# Substitutions in a minibinder against a PadR family regulator

Our starting design is an 80-residue helical minibinder that lies across a DNA-binding PadR family transcriptional regulator from Polymorphobacter multimanifer. The structures and binding effects we discuss are model predictions, and none is an experimental finding.

Here is the target: MRSRKPSPQTVRVLAALLARAADWRYGYELTKEIGLPSGTLYPVLMRLADQGLLDAEWRASDRPGAPPRHAYRLSRTGVAFALASVDAAAATNTLPGATLA

And here is the starting design: SSPKSPEALFKEQLSKIKDPEDRKEFLEEVEAEFEERVDAYENALENDPLGFTPEEKKRHKDELKQFKKILKEAKELLKQ

A model of the two together, with the target as the first chain:
């Protein structure tokens, strides 16, 4: 299968997960932290999971009245991919939407 | 031993709630959570600019079916 170059939005998600790689993260936390709406975040998470780059588990609520929630973190392969992706984005200005400064 | 599905977790959590008002609140939270997730998955599968492979689409469509089932169950229970 051909590997795909991650979009700028994907790199932002990878960076956020990488910053707290030991923690399980929920979609609602990630939307607030990254500033991406759920309609943008979920397709990114779906792709990363398809590529084997996420561990994901459905979990019962910590709070009695809360629904089941999907928890995410980078897989071992995902950590390596995230490191490479963040480094590559920082090293080049060839990506659309990359910082110009 | 198997990872629990969101449907299994939904049923287990629901079975532990005896108070009718707490039960209603839980079902409303489930409805909100799974409506958002269904909407996101439907949009991703219809408007995927990068393209899921056929295998990926099948897997996500199967997930979407499960989310829709949970949403439908929560809505039906709220009508009662």
């Amino acid at each position: 299968m051909r590997s795909r170059k991650p979009s700028p939005q994907t790199v932002r998600v990878l960076a956020a997960l990488l910053a707290r790689a030991a923690d399980w993260r929920y979609g609602y936390e990630l939307t607030k932290e990254i500033g991406l709406p759920s309609g943008t975040l979920y397709p990114v998470l779906m792709r990363l999971a398809d590529q084997g780059l996420l561990d994901a588990e459905w979990r019962a609520s910590d709070r009695p009245g809360a629904p089941p929630r999907h928890a995410y973190r980078l897989s071992r392969t995902g950590v390596a991919f995230a490191l490479a992706s963040v480094d590559a984005a920082a090293a080049t200005n060839t990506l659309p939407g990359a910082t110009l400064a | 031993s198997s990872p629990k599905s969101p449907e299994a977790l939904f049923k287990e959590q629901l079975s532990k709630i005896k108070d009718p008002e707490d039960r209603k609140e839980f079902l409303e939270e489930v409805e909100a959570e799974f409506e958002e997730r269904v909407d996101a998955y439907e949009n991703a599968l219809e408007n995927d600019p990068l393209g899921f492979t056929p295998e990926e689409k099948k897997r996500h469509k199967d997930e979407l079916k499960q989310f829709k089932k949970i949403l439908k169950e929560a809505k039906e229970l709220l009508k009662q």

The binder's first helix rests on the target's Trp58 strand and the loop after it. Its second helix runs from Pro67 in that loop, past Trp58, to a target helix bearing Tyr42, Pro43 and Met46. A binder loop then covers the target's Arg47, and the third helix meets Asp50 and Trp58.

We compare each mutant with its parent, the best design up to that point.

## F34T

Swapped into the parent, F34T is predicted to impair binding severely. The binder's Phe34, in helix 2, packs against the target's Trp58, whereas threonine makes no lasting contact. Neighbouring contacts rearrange too. A short, polar side chain probably cannot replace a ring against this broad indole.

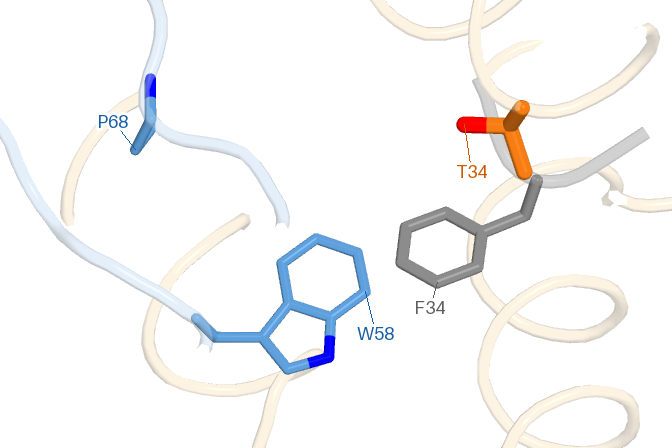
F34T beside target Trp58 and Pro68, with the old side chain gray, the new one orange and target residues blue. Here and below, any dashes link polar atoms that lie close in one sampled model; the text goes by what most predictions agree on, which may be fewer bonds.

## F34Y

Under F34Y, predicted binding is far worse. Tyrosine keeps the ring that met the target's Trp58 and adds only a hydroxyl, yet the binder has no reliable placement. So aromaticity is not enough, and we can infer that the site has little room or tolerance for a polar tip.

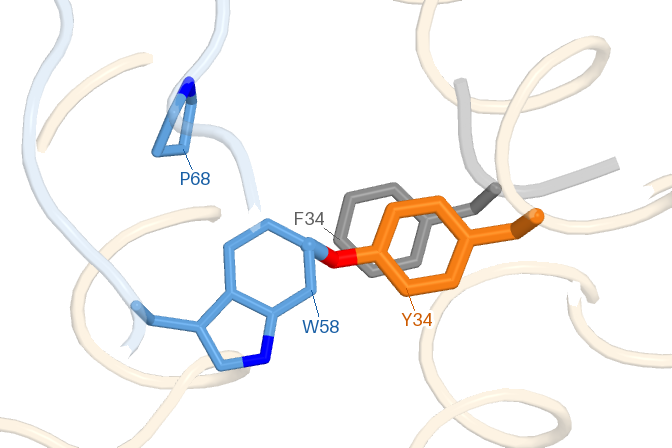
F34Y with target Trp58 and Pro68.

## A44N+L50Y+H60N+F67Y

The mutant A44N+L50Y+H60N+F67Y is classed as strongly reducing predicted affinity. In the parent, Ala44 touches the target's Pro43 and Met46, Leu50 lies on Arg47, His60 hydrogen-bonds to Asp50, and Phe67 meets Trp58. The mutant finds no convincing pose. Adding polar groups at several nonpolar contacts may be responsible, but we cannot single out one substitution.

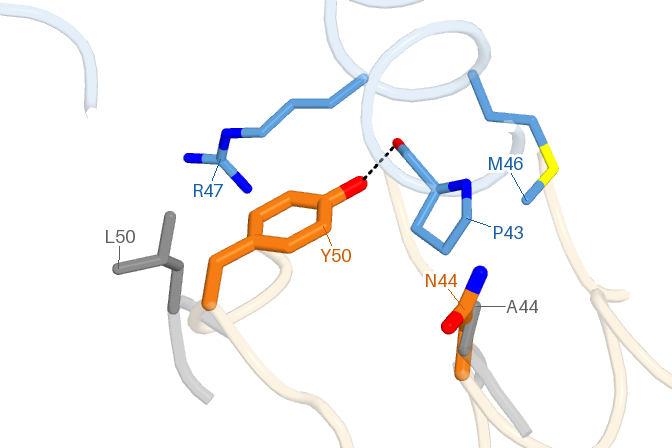
L50Y and A44N with target Pro43, Met46 and Arg47.

## F10E

If F10E is tested, the prediction is that it comes out behind the parent. Phe10, in binder helix 1, only grazes the target's Pro68, while glutamate actually packs against it. That added contact does not explain the loss. Perhaps the ring helps support the binder's own fold.

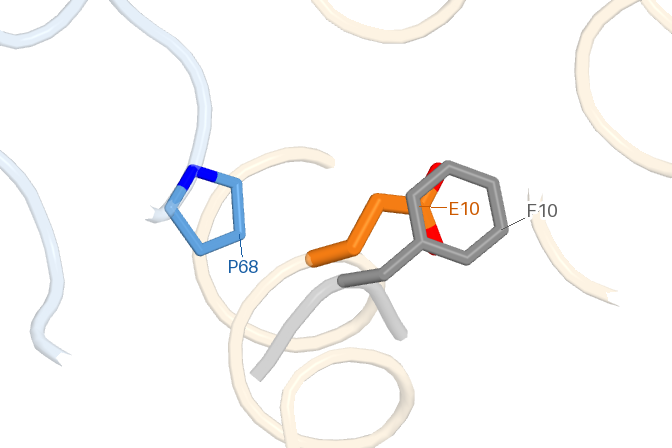
F10E next to target Pro68.

## A40R

In the A40R mutant, modelled recognition of the target is much poorer than in the parent. Ala40, in binder helix 2, sits against the target's Tyr42. With arginine there, the model cannot dock the binder with confidence. A long, charged side chain presumably fits badly against this ring.

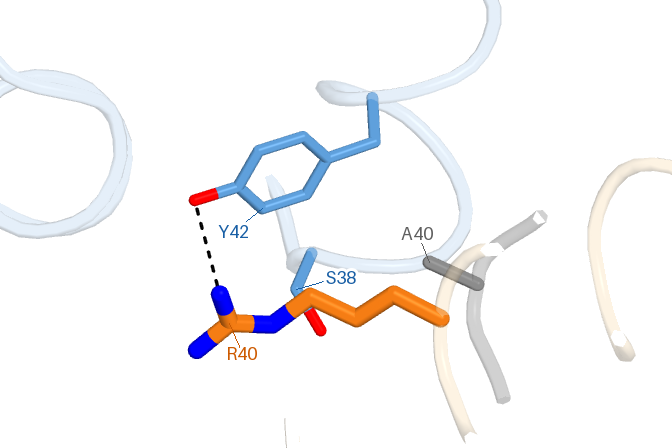
A40R with target Ser38 and Tyr42.

## E29N+E33P+G51Q+E56K

Introducing E29N+E33P+G51Q+E56K greatly impairs predicted binding. The parent's Glu29 and Glu33 lie on the target's Pro67, and Glu33 forms a salt bridge with Arg69. Gly51 skims Arg47, and Glu56 sits near the like-charged Asp50. No dependable pose remains. Proline could disrupt helix 2, masking any benefit from lysine near Asp50, though these effects are not separated.

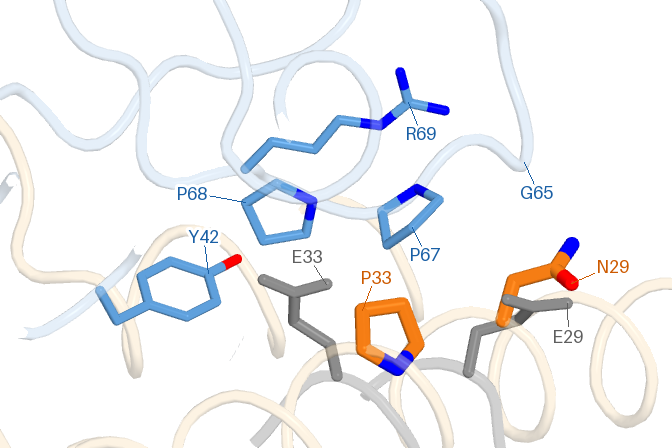
E29N and E33P with target Tyr42, Gly65, Pro67, Pro68 and Arg69.

## F10M

With F10M, binding is expected to be worse. Methionine, like phenylalanine, just brushes the target's Pro68, and the binder's Gln13 loses its packing on that proline. Both a charged and a nonpolar replacement fall short, which suggests that the ring's shape helps position helix 1.

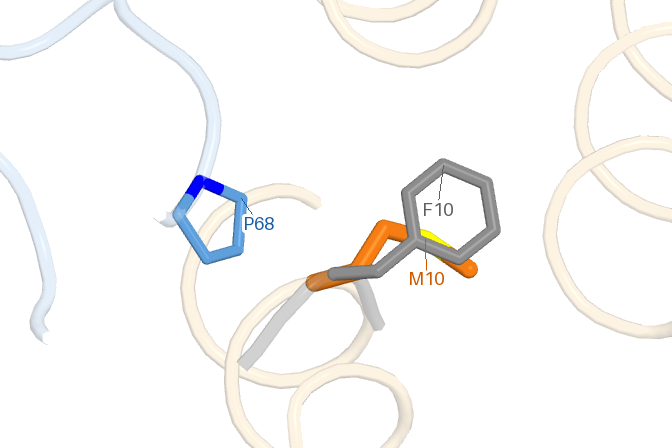
F10M next to target Pro68.

## L50M

We classify L50M as affinity-enhancing in the model. Leucine, in the binder loop after helix 2, packs on the target's Arg47. Methionine keeps that contact, reaches Pro43 and adds a backbone hydrogen bond to Arg47. Farther away, the binder's Phe26 picks up Pro68. A longer, flexible nonpolar chain seems to follow the target helix better. This mutant becomes the parent.

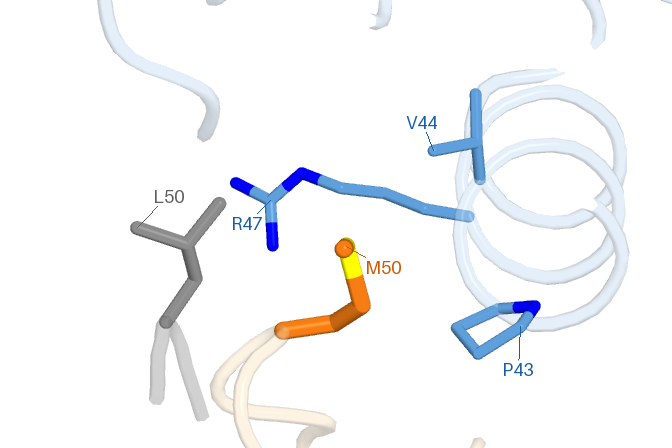
L50M with target Pro43, Val44 and Arg47.

## F26H+E33Q+R37Y+A44V

Put to the test, F26H+E33Q+R37Y+A44V is predicted to trail the new parent. All these positions lie in helix 2. Phe26 packs along the target's loop, which histidine scarcely reaches. Gln33 reduces the Arg69 salt bridge to a hydrogen bond. Tyr37 retains Tyr42 and Trp58 but moves its hydrogen bond from Tyr72 to the His70 backbone, while Val44 keeps alanine's partners. Looser loop packing and the lost charge pair are both plausible causes.

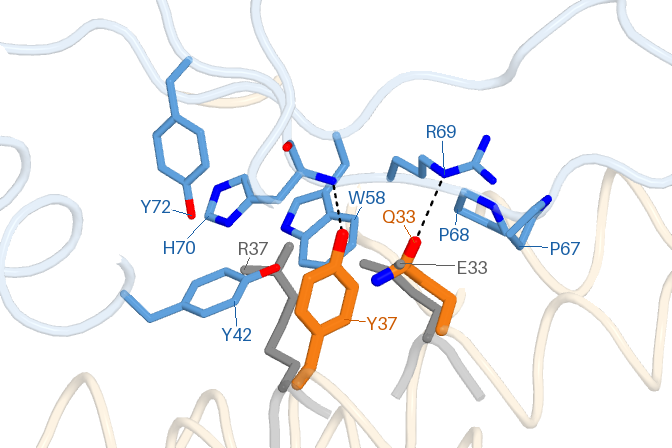
R37Y and E33Q with target Tyr42, Trp58, Pro67, Pro68, Arg69, His70 and Tyr72.

## E33K

In the E33K mutant, predicted recognition is poorer than in the parent. Glutamate packs on the target's Pro67 and pairs with Arg69, whereas lysine only skims Pro67 and Tyr28. The binder's Glu29 gains a salt bridge to the target's Arg63, but Phe26 loses Pro68. Giving up the Arg69 pairing and its nearby packing probably costs more than the rearrangement returns.

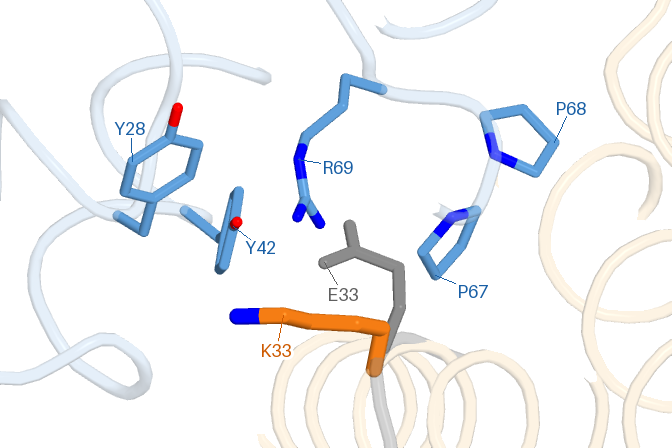
E33K with target Tyr28, Tyr42, Pro67, Pro68 and Arg69.

## K4L+E25S+F34R+E36R

Placed in the parent, K4L+E25S+F34R+E36R sharply weakens predicted binding. Binder Lys4 and Glu25 are marginal contacts, but Phe34 rests on the target's Trp58 and Glu36 hydrogen-bonds to Ser38. The mutant has no trustworthy pose. Given the single substitutions at position 34, burying arginine there is a natural suspect, though it is not isolated.

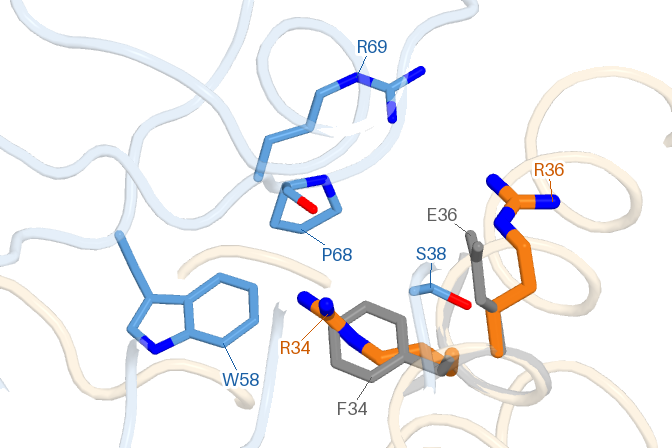
E36R and F34R, laid onto the parent's pose, with target Ser38, Trp58, Pro68 and Arg69.

## E25H+F26I+E29D+E33Q

Under E25H+F26I+E29D+E33Q, computed binding is much worse. These helix 2 positions face the target's loop. His25 and Asp29 make no stable contact, Ile26 moves from Gly65, Ala66 and Pro68 to Arg63 and Pro67, and Gln33 leaves Pro67 and Arg69 for Tyr28. The binder shifts, pulling its Leu9 off Trp58. Together, the substitutions appear to remove the surface that keeps it in register.

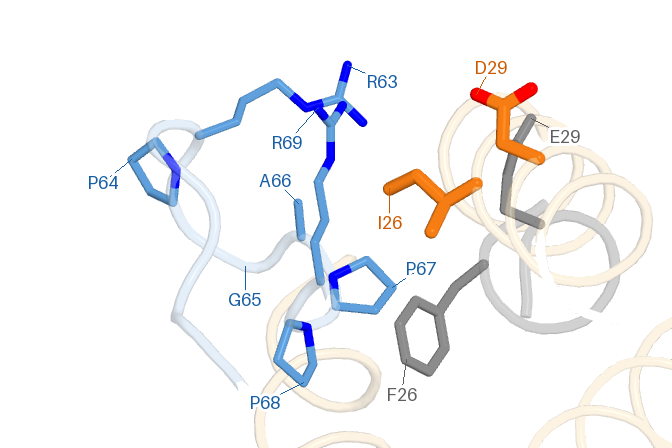
F26I and E29D with the target stretch from Arg63 to Arg69.

## P3M+F34H+A44Q+E56K

The model classes P3M+F34H+A44Q+E56K as strongly affinity-reducing. The parent's Pro3 touches the target's Glu57, Phe34 meets Trp58, Ala44 fits against Pro43 and Met46, and Glu56 neighbours Asp50. The mutant's placement is too uncertain to read contacts from. Polar side chains at positions 34 and 44 are plausible liabilities, and the effect of Lys56 remains unknown.

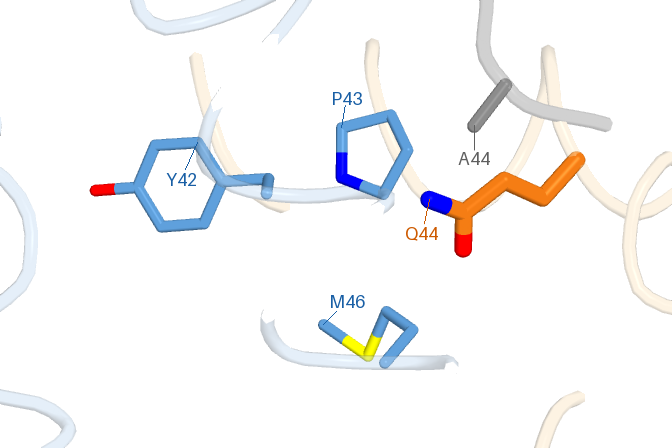
A44Q with target Tyr42, Pro43 and Met46.

## E33K+R37L+A40I+D48N

If E33K+R37L+A40I+D48N is tested, we expect it to come out ahead of the parent. Ile40 extends alanine's contact with the target's Tyr42 to Ser38. Leu37 stays on Tyr42 but gives up arginine's Trp58 contact and Tyr72 hydrogen bond. Lys33 packs on Pro67 without the Arg69 salt bridge, and the binder's Glu36 lets go of Ser38. Position 48 has no persistent contact in this parent or the mutant.

So the prediction improves even as polar bonds disappear. Nonpolar cover around Tyr42 may be the reason, although no single substitution can claim credit. Recall that E33K alone is unfavorable, so the others apparently offset its cost or change its setting. We carry the whole set forward as the parent.

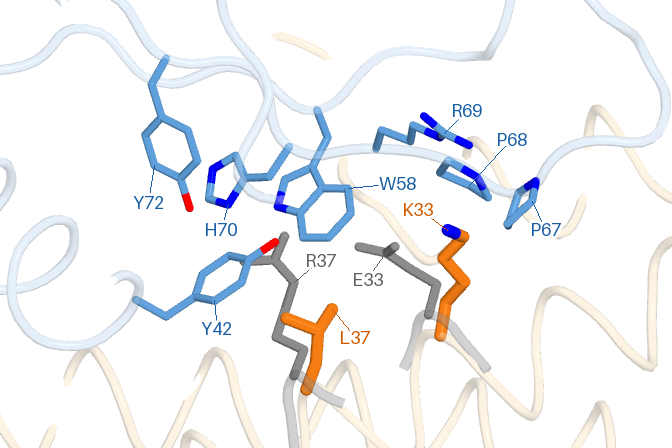
E33K and R37L with target Tyr42, Trp58, Pro67, Pro68, Arg69, His70 and Tyr72.

## E63M

In the E63M mutant, recognition is predicted to be far poorer than in the parent. Glu63, in binder helix 3, lightly touches the target's His70, while methionine packs on Trp58. That looks attractive, and the contacts do not account for the drop. More packing on Trp58 is no guarantee of a better prediction.

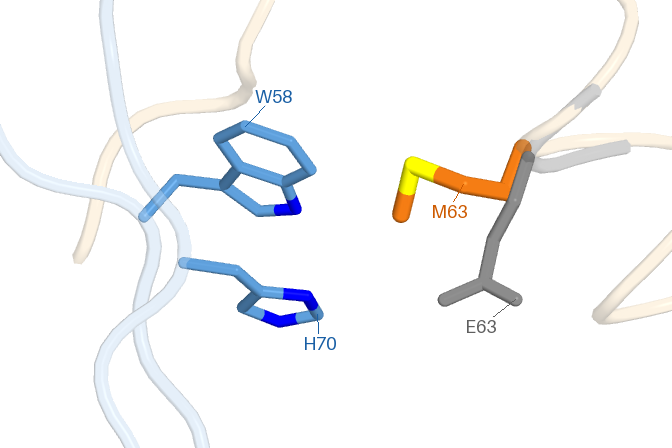
E63M with target Trp58 and His70.

## P6I+L37R+Y41V+A44R

Swapping in P6I+L37R+Y41V+A44R badly impairs modelled binding. The parent's Pro6 lies on the target's Trp58, Leu37 on Tyr42, Tyr41 on Met46 and Ala44 on Pro43. The mutant settles into no credible pose. Earlier parents accommodate Arg37, so crowding by Arg44 or the missing ring at position 41 seems likelier, though neither is tested alone.

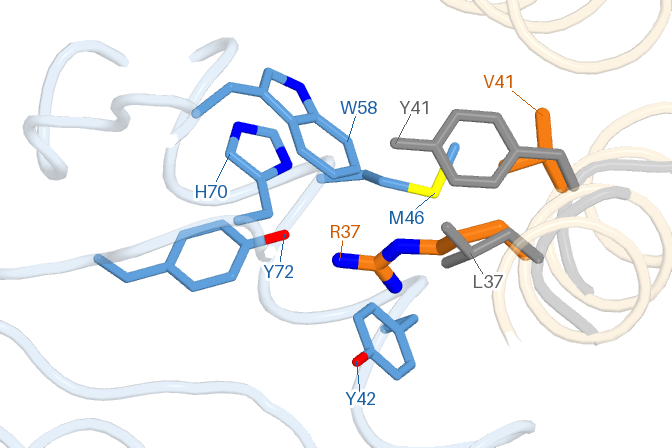
L37R and Y41V, laid onto the parent's pose, with target Tyr42, Met46, Trp58, His70 and Tyr72.

## F26Q+E36F+I40V+Y41W

With F26Q+E36F+I40V+Y41W, predicted binding is far worse. Gln26 trades packing on the target's Ala66 for a hydrogen bond to its backbone. Phe36 gains packing on Ser38 and Tyr42, Val40 loses Ser38, and Trp41 spreads from Met46 to Tyr42 and His70. The pose moves, taking the binder's Leu37 off Tyr42 and Met50 off Pro43. The larger rings may be displacing an established fit.

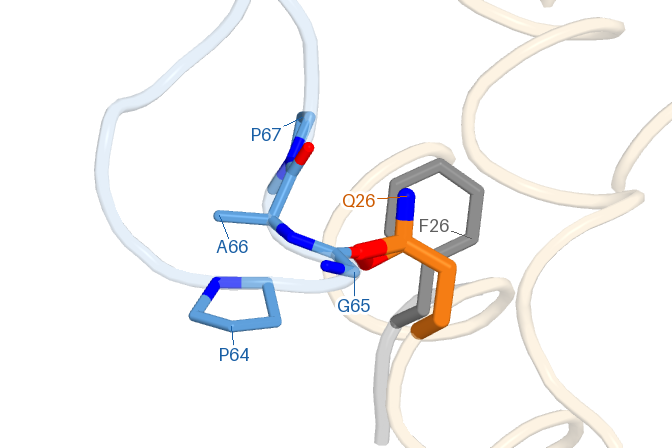
F26Q with target Pro64, Gly65, Ala66 and Pro67.

## What this target wants

The best design overall is E33K+R37L+A40I+D48N+L50M. Its interface is confidently modelled, and it is predicted to bind far better than the start.

Here is its sequence: SSPKSPEALFKEQLSKIKDPEDRKEFLEEVEAKFEELVDIYENALENNPMGFTPEEKKRHKDELKQFKKILKEAKELLKQ

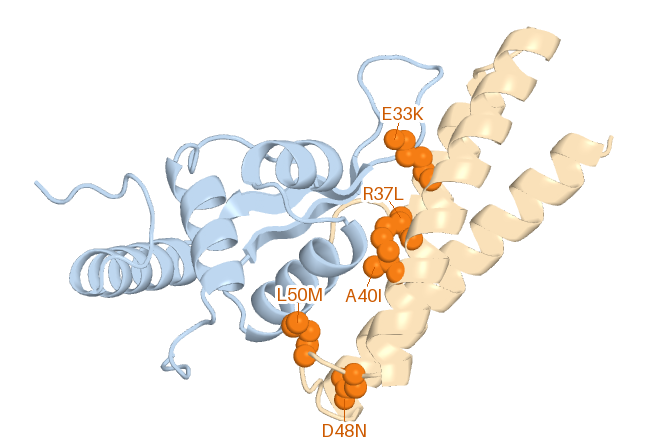
The final complex, with the target pale blue, the binder pale orange and side chains that differ from the start as orange spheres.

The predictions favor nonpolar packing around the target's Trp58, supplied by the binder's Pro6, Leu9, Phe34 and Phe67. Phe34 has the clearest support, since even tyrosine there is heavily penalized.

Along the target's helix, they favor flexible Met50 against Pro43, Val44 and Arg47, and, as part of a combination, aliphatic Leu37 and Ile40 on Tyr42. Small Ala44 stays on Pro43, Tyr41 and Phe52 cover Met46, and Arg59 and His60 give the target's Asp50 polar partners.

At the target's loop, the favored design keeps Gln13's hydrogen bond to the Ala66 backbone, with Phe26, Glu29, Val30 and Lys33 packing alongside. Phe10 is preferred to both replacements despite its slight contact.

The predictions argue against polar groups at binder position 34, arginine at 40, methionine at 63 and lysine at 33 as a lone change. Larger residues at 44 and replacements for Phe26 also fare poorly, though only ever in combinations. Above all, they favor close nonpolar fit that preserves the pose over simply adding contacts.